Mutating a minibinder against a Drosophila PH domain

The target is the PH domain of the Drosophila melanogaster PH and SEC7 domain-containing protein.

Target sequence: VEYKKGYVMRKCCYDSSFKKTPFGKRSWKMFYCTLRDLVLYLHKDEHGFRKSQMSDNLHNAIRIHHALATKANDYTKKQHVFRLQTADQAEYLFQTSDSKELQSWVETINYVCA

Starting binder: QSEEEEQFDNASESDANLFFADLGAALANGNYDNAYDLLDFDDSEIRRGEAFIRRKFAQILRAARRGDVRRMRRYVRQLLRAKARLRAQ

In silico complex, binder last:
Amino acid sequence: VEYKKGYVMRKCCYDSSFKKTPFGKRSWKMFYCTLRDLVLYLHKDEHGFRKSQMSDNLHNAIRIHHALATKANDYTKKQHVFRLQTADQAEYLFQTSDSKELQSWVETINYVCA
Amino acid sequence: QSEEEEQFDNASESDANLFFADLGAALANGNYDNAYDLLDFDDSEIRRGEAFIRRKFAQILRAARRGDVRRMRRYVRQLLRAKARLRAQ
């Protein structure tokens, strides 16, 4: 089941087990993001999404079972940002195009992982 | 020495090169928020250390324009030490 898709910017803050993401891997990058079943898939673009449906190698995926998405009100460097904290203690920031998309992503992710 | 200073010292050559390239580009374009994000400064640390951090950014930018990776690394280490002090407050 596919719940939502669209482009977002993402920044890694912590890897699993609350380990600070290494230098060189902390930049904001754009992804075509799709939420399907209990997995948030991150593709370089929509074309990459189509190809991944034929491939067994997914480059970037986040399991959201028992995860929590929250608006990142404490983060002021960019607008329309939410934080995703996963069950294995990884942490990401996501930026959406506007406040409507921000609300929609937060609500959809939390609906799916409830 | 803080955990981030150790992590920086132990970063692979590839990761360090990506970091310096991204940091230099952010500073050259005046994208200070991106520079803060590359170093993971939080809002409190930025408010309390802004003058020192901006001075180091200027020094880093000058070093980057000269290709002086040794000075860039030194200034970033100074920023990480300052971040550790600010976080302890």

Every structure and outcome here is computed, and none has been confirmed by experiment.

1. If the starting binder is edited by Glu4→Gln, Asp15→Glu and Asn34→Leu, it is predicted to bind far less strongly. Originally, Glu4 forms a salt bridge with target Arg26, Asn34 hydrogen-bonds to target Lys78, and Asp15 grazes the target's Pro22–Lys25 loop. The variant cannot be placed reliably, and no single mutation can be blamed. The starting design remains the incumbent, the best so far.

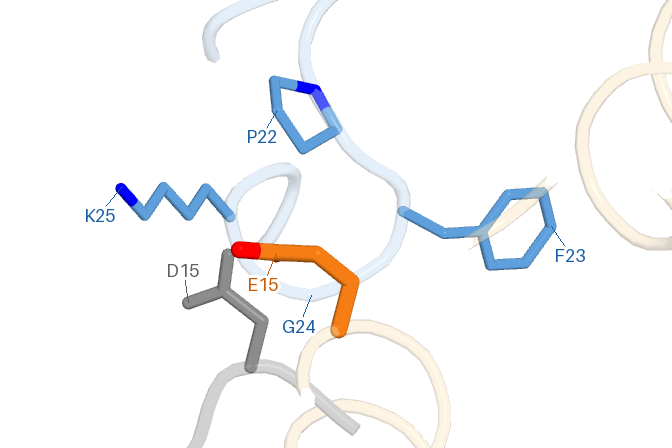
Asp15→Glu near target Pro22, Phe23, Gly24 and Lys25, with the old side chain gray, the new one orange and target residues blue. Each close-up shows one of several predicted models, with close polar atoms joined by dashes; a bond that most other predictions lack is treated as absent in the text.

2. The Asp22→Glu variant is predicted to bind more strongly. In helix 2, Asp22 only brushes target Ser27, whereas glutamate, one carbon longer, hydrogen-bonds to it. The extra reach seems to outweigh the loss of Asn34's bond to target Lys78. This variant becomes the incumbent.

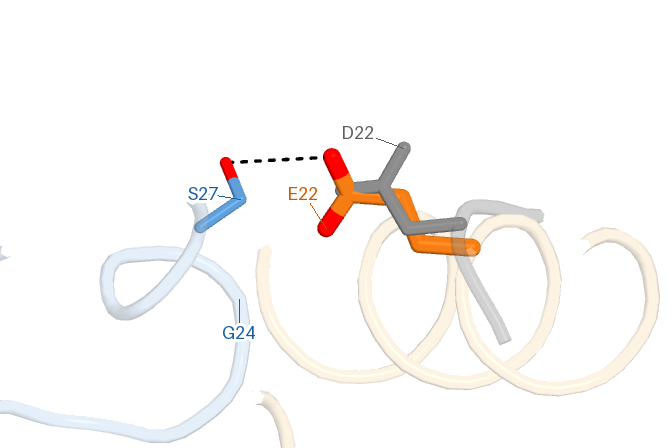
Asp22→Glu beside target Gly24 and Ser27.

3. Under Ala11→Met, predicted binding is much worse. Ala11, in a loop, has no lasting target contact, and methionine merely skims target Phe23. Meanwhile Glu4 replaces Gln7 against that ring, and Glu22 loses its bond to target Ser27. The added bulk may unsettle neighbouring contacts, and alanine stays.

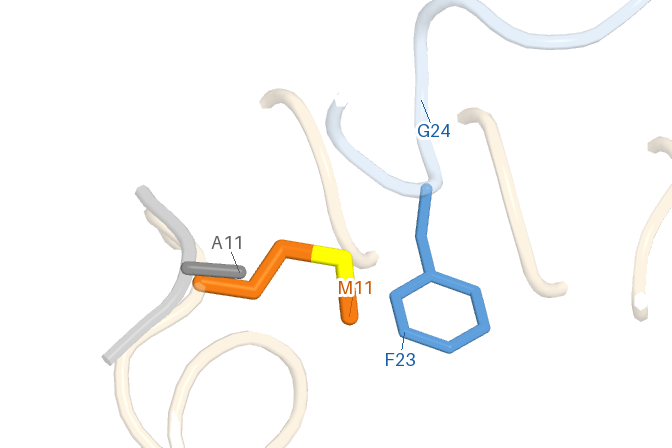
Ala11→Met near target Phe23 and Gly24.

4. Due to Asp15→Asn, Leu18→Arg and Ala82→Leu, the modelled interaction is reinforced. In helix 2, Arg18 keeps leucine's contact with target Gly24 and adds a hydrogen bond to its backbone, as a long donor side chain can. Asn15 gives up the incumbent's salt bridge to target Lys25, and position 82 stays off the interface. The new bond is a plausible but unisolated cause. All three mutations are carried forward.

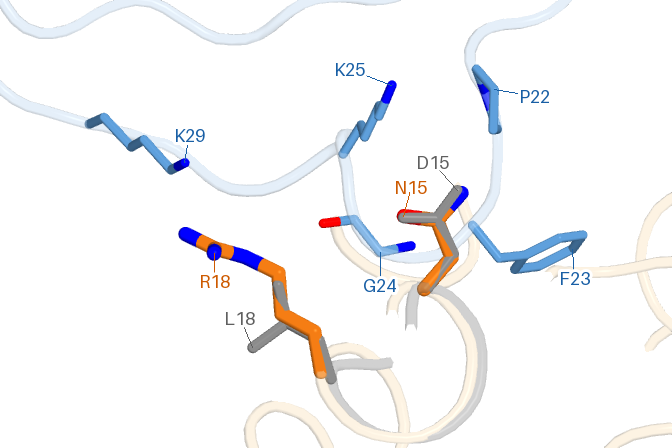
Asp15→Asn and Leu18→Arg with target Pro22, Phe23, Gly24, Lys25 and Lys29.

5. The Gln7→Phe, Asn29→Gln and Lys83→Arg variant is dropped, with far weaker predicted binding. Gln7, in helix 1, hydrogen-bonds to target Arg26 and the backbone of target Lys20, which a phenyl ring cannot do. Asn29 has no steady partner, and arginine at 83 retains a positive charge where lysine sits near target Arg26. Losing Gln7 is a reasonable suspect, but the variant has no dependable placement to check.

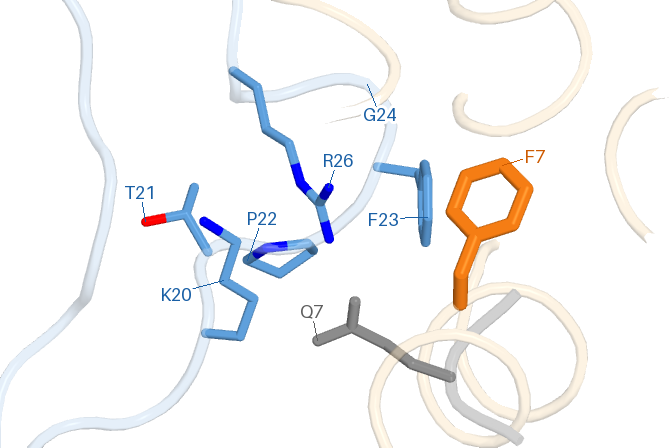
Gln7→Phe, laid onto the earlier design's pose, with target Lys20, Pro22, Phe23 and Arg26.

6. After Glu4→Ala, Asp40→Asn and Lys83→Met, the binder shows a large predicted loss in affinity relative to the incumbent. Loop residue Asp40 forms salt bridges with target Lys11, Lys20 and Arg26, and Glu4 also pairs with Arg26. The variant's position is uncertain, but neutralising both acids likely costs more than removing Lys83's repulsion could repay. None is kept.

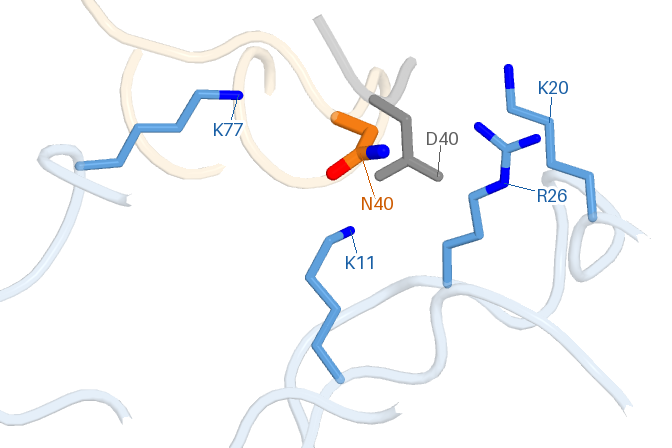
Asp40→Asn among target Lys11, Lys20, Arg26 and Lys77.

7. If the incumbent is edited by Glu4→Asp, Phe19→Leu and Asp33→Asn, it is expected to bind far less strongly. Asp4 pairs with target Lys20 and Arg26, Leu19 still meets target Phe23, and Asn33 adds a hydrogen bond to the backbone of target Lys77. Elsewhere, Asp43 loses its salt bridge to target Lys77, and binder Arg87 approaches the like-charged target Lys20. These shifts may offset the local gains, and the set is discarded.

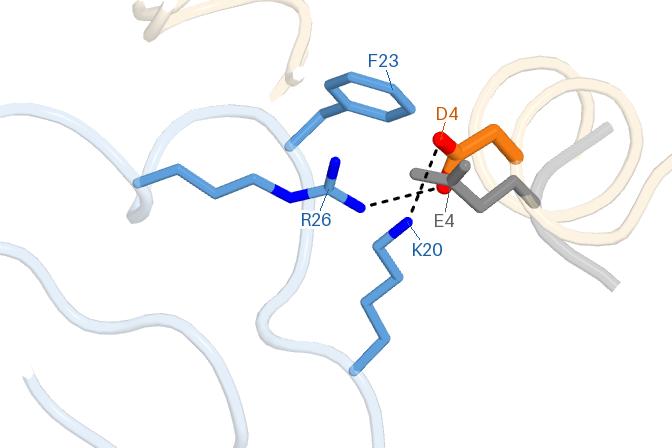
Glu4→Asp with target Lys20, Phe23 and Arg26.

8. The Ile46→Val variant is predicted to bind less strongly. Ile46, in helix 4, lightly touches target Lys77, and valine, one carbon smaller, loses that contact. Even marginal nonpolar contact with a lysine appears useful, so isoleucine stays.

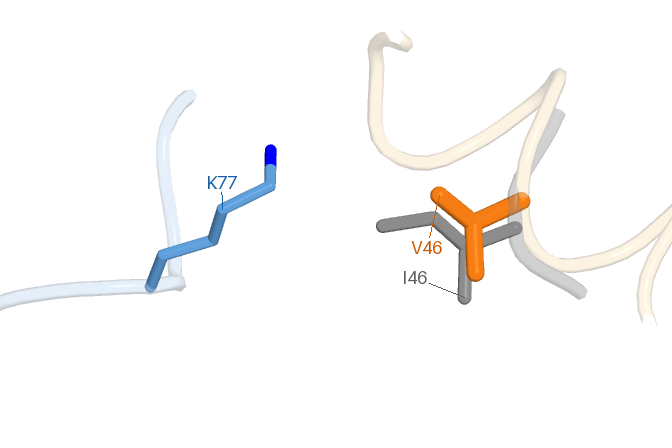
Ile46→Val near target Lys77.

9. Under Glu4→Leu, computed binding is much worse. Glu4, in helix 1, rests against target Lys20 and pairs with target Arg26. Leucine offers bulk without charge, and no trustworthy complex emerges. This lone mutation suggests that the basic patch needs an acid here, and Glu4 is retained.

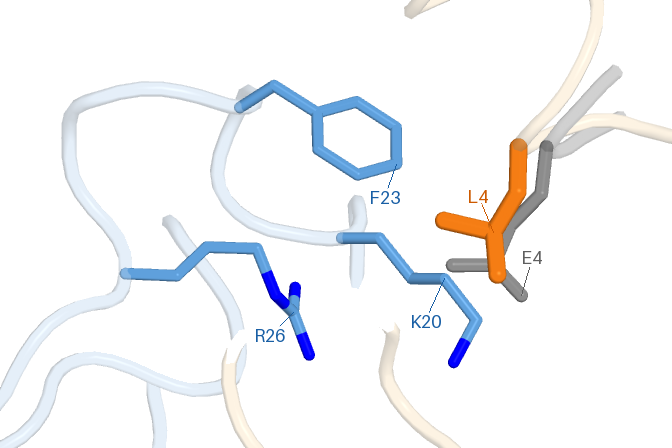
Glu4→Leu with target Lys20, Phe23 and Arg26.

10. Due to Leu39→Phe, the predicted interaction is reinforced. Leu39, in helix 3, only grazes target Phe23 and Arg26, while Phe39 hydrogen-bonds to Arg26 through its own backbone. The ring therefore probably acts indirectly, by settling the main chain in a favorable position. This variant becomes the incumbent.

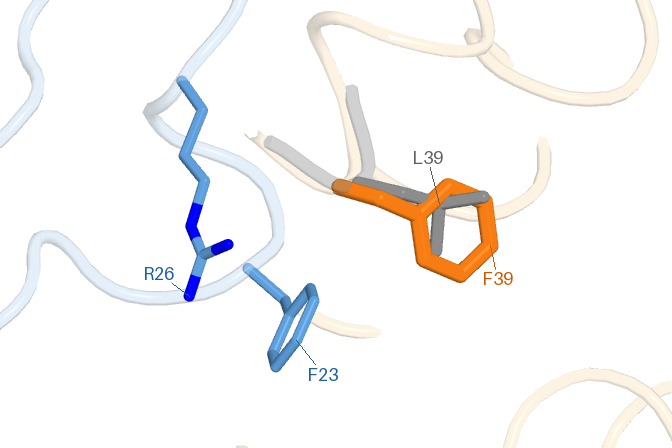
Leu39→Phe beside target Phe23 and Arg26.

11. The Arg71→Ala variant brings essentially no gain or loss in predicted binding. Neither residue at this helix 5 position holds a contact with the target, which likely explains why the charge is dispensable. The incumbent stands.

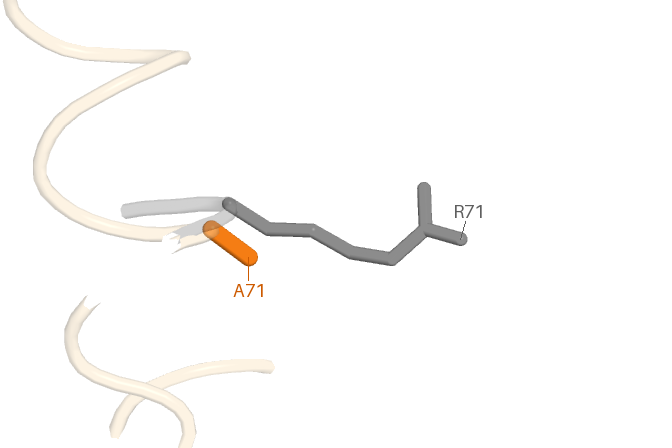
Arg71→Ala, with no target residue close enough to be drawn.

12. After Glu4→Asp alone, the binder shows a large loss in predicted affinity. Aspartate keeps the contacts with target Phe23 and Arg26 and forms a salt bridge with target Lys20. However, Phe39's backbone bond disappears, and binder Arg87 nears target Lys20, as in step 7. Charge is apparently not enough: the shorter acid may pull the interface out of alignment. Glutamate stays.

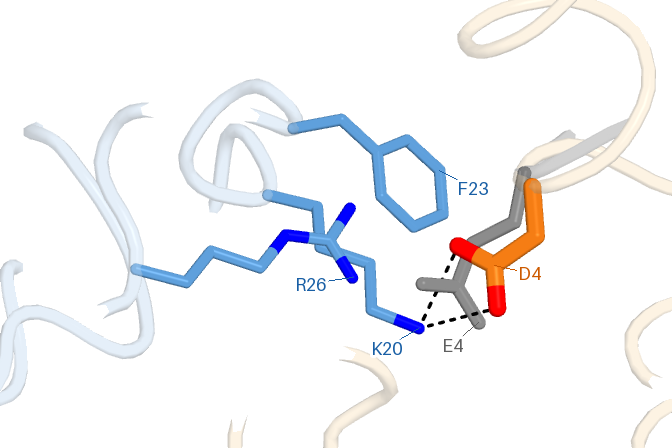
Glu4→Asp against target Lys20, Phe23 and Arg26.

13. If the incumbent is edited by Leu38→Met, it is predicted to bind far less strongly. Leu38, in helix 3, lies against target Ser27, and the methionine variant cannot be positioned with confidence. Leucine's branched shape may matter, though this modest contact does not explain so large an effect. Leucine is kept.

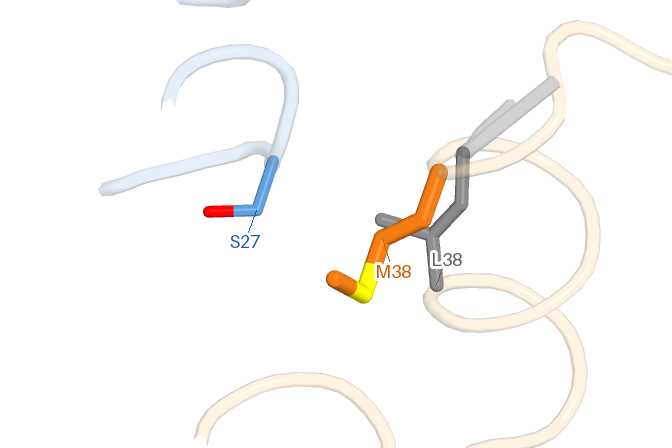
Leu38→Met next to target Ser27.

14. The Asp9→Glu, Ala28→Glu and Asp42→Ser variant is expected to bind about as strongly as the incumbent. Positions 9 and 28 stay clear of the target, and loop position 42 just brushes target Lys77 with either side chain. Acids without a close partner seem to matter little. The mutations are not adopted.

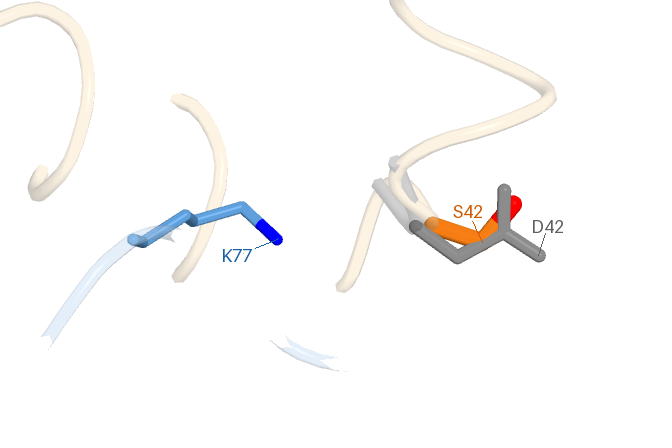
Asp42→Ser near target Lys77.

15. Under Ala11→Met, now tried on the newer incumbent, predicted binding is again much worse. Methionine makes only glancing contact with target Phe23 and Gly24. Gln7 trades its bonds to target Lys20 and Arg26 for one to the Phe23 backbone, and Arg18 loses its bond to target Gly24. As in step 3, bulk here seems to disturb other contacts, so alanine remains.

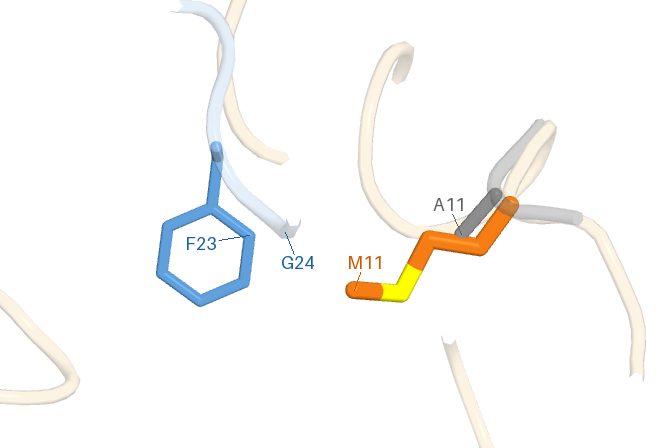
Ala11→Met near target Phe23 and Gly24, with the old binder laid onto the new pose.

16. Due to Glu4→Asp, Ala11→Met and Ala16→Gln, the modelled interaction is severely undermined. Asp4 still pairs with target Arg26 but leaves target Lys20, Met11 skims target Phe23, and Gln16 finds no partner. Gln7 and Arg18 lose the same bonds as in step 15. The first two mutations each fare badly alone, so little can be inferred about Gln16. The incumbent is unchanged.

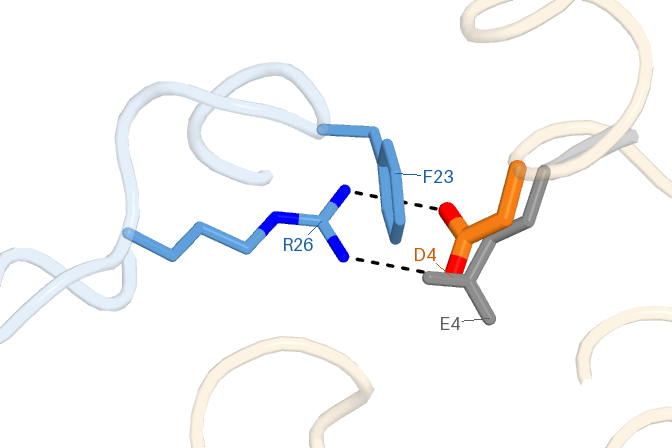
Glu4→Asp with target Phe23 and Arg26, with the old binder laid onto the new pose.

17. The Asp37→Ser variant is dropped, as its predicted binding is far weaker. Asp37, in helix 3, forms a salt bridge with target Lys77, hydrogen-bonds to target Trp28 and Tyr75, and bonds to target Lys11 through its backbone. Serine is shorter and neutral, so it likely cannot sustain this network, and the variant has no reliable binding position.

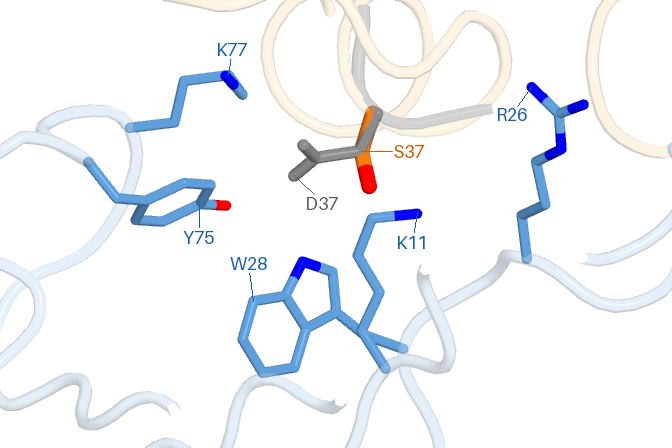
Asp37→Ser, laid onto the earlier design's pose, with target Lys11, Arg26, Trp28, Tyr75 and Lys77.

The overall best is the design from step 10, carrying Asp15→Asn, Leu18→Arg, Asp22→Glu, Leu39→Phe and Ala82→Leu. It has a confidently modelled interface and is predicted to bind far better than the starting binder.

Final binder: QSEEEEQFDNASESNANRFFAELGAALANGNYDNAYDLFDFDDSEIRRGEAFIRRKFAQILRAARRGDVRRMRRYVRQLLRLKARLRAQ

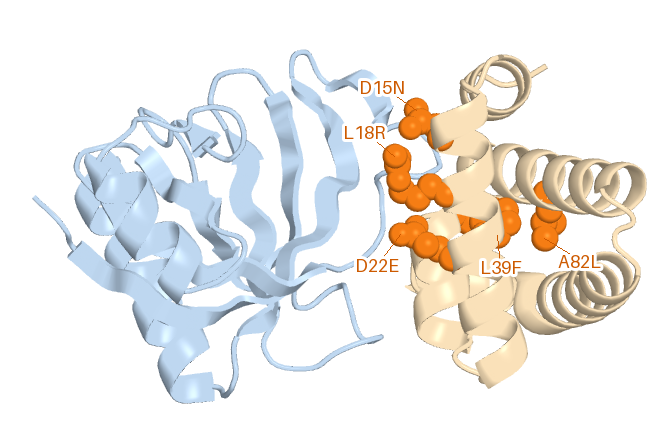
The final complex, with the target pale blue, the binder pale orange and the mutated side chains as orange spheres.

The predictions favor a binder that meets this lysine- and arginine-rich surface with acids of suitable length. Binder Glu4 serves target Lys20 and Arg26, and Asp37 ties together target Trp28, Tyr75 and Lys77. Asp40 and Asp43 add salt bridges, though neither is tested alone.

Along the target's Lys20–Ser27 loop, the predictions favor hydrogen bonds from binder Glu22 to Ser27 and from the Phe39 backbone to Arg26. Bonds from Gln7 and Arg18 are also present, with less direct evidence of their value. Binder Phe8, Phe19 and Leu80 give target Phe23 a nonpolar surround, while Leu38 is preferred against target Ser27 and Ile46 against target Lys77.

The changes to avoid, on these predictions, are shortening or neutralising binder Glu4 and putting serine at 37, methionine at 11 or 38, or valine at 46. Even conservative substitutions can be costly at this interface, whereas changing the charge at a remote position such as 71 makes little difference.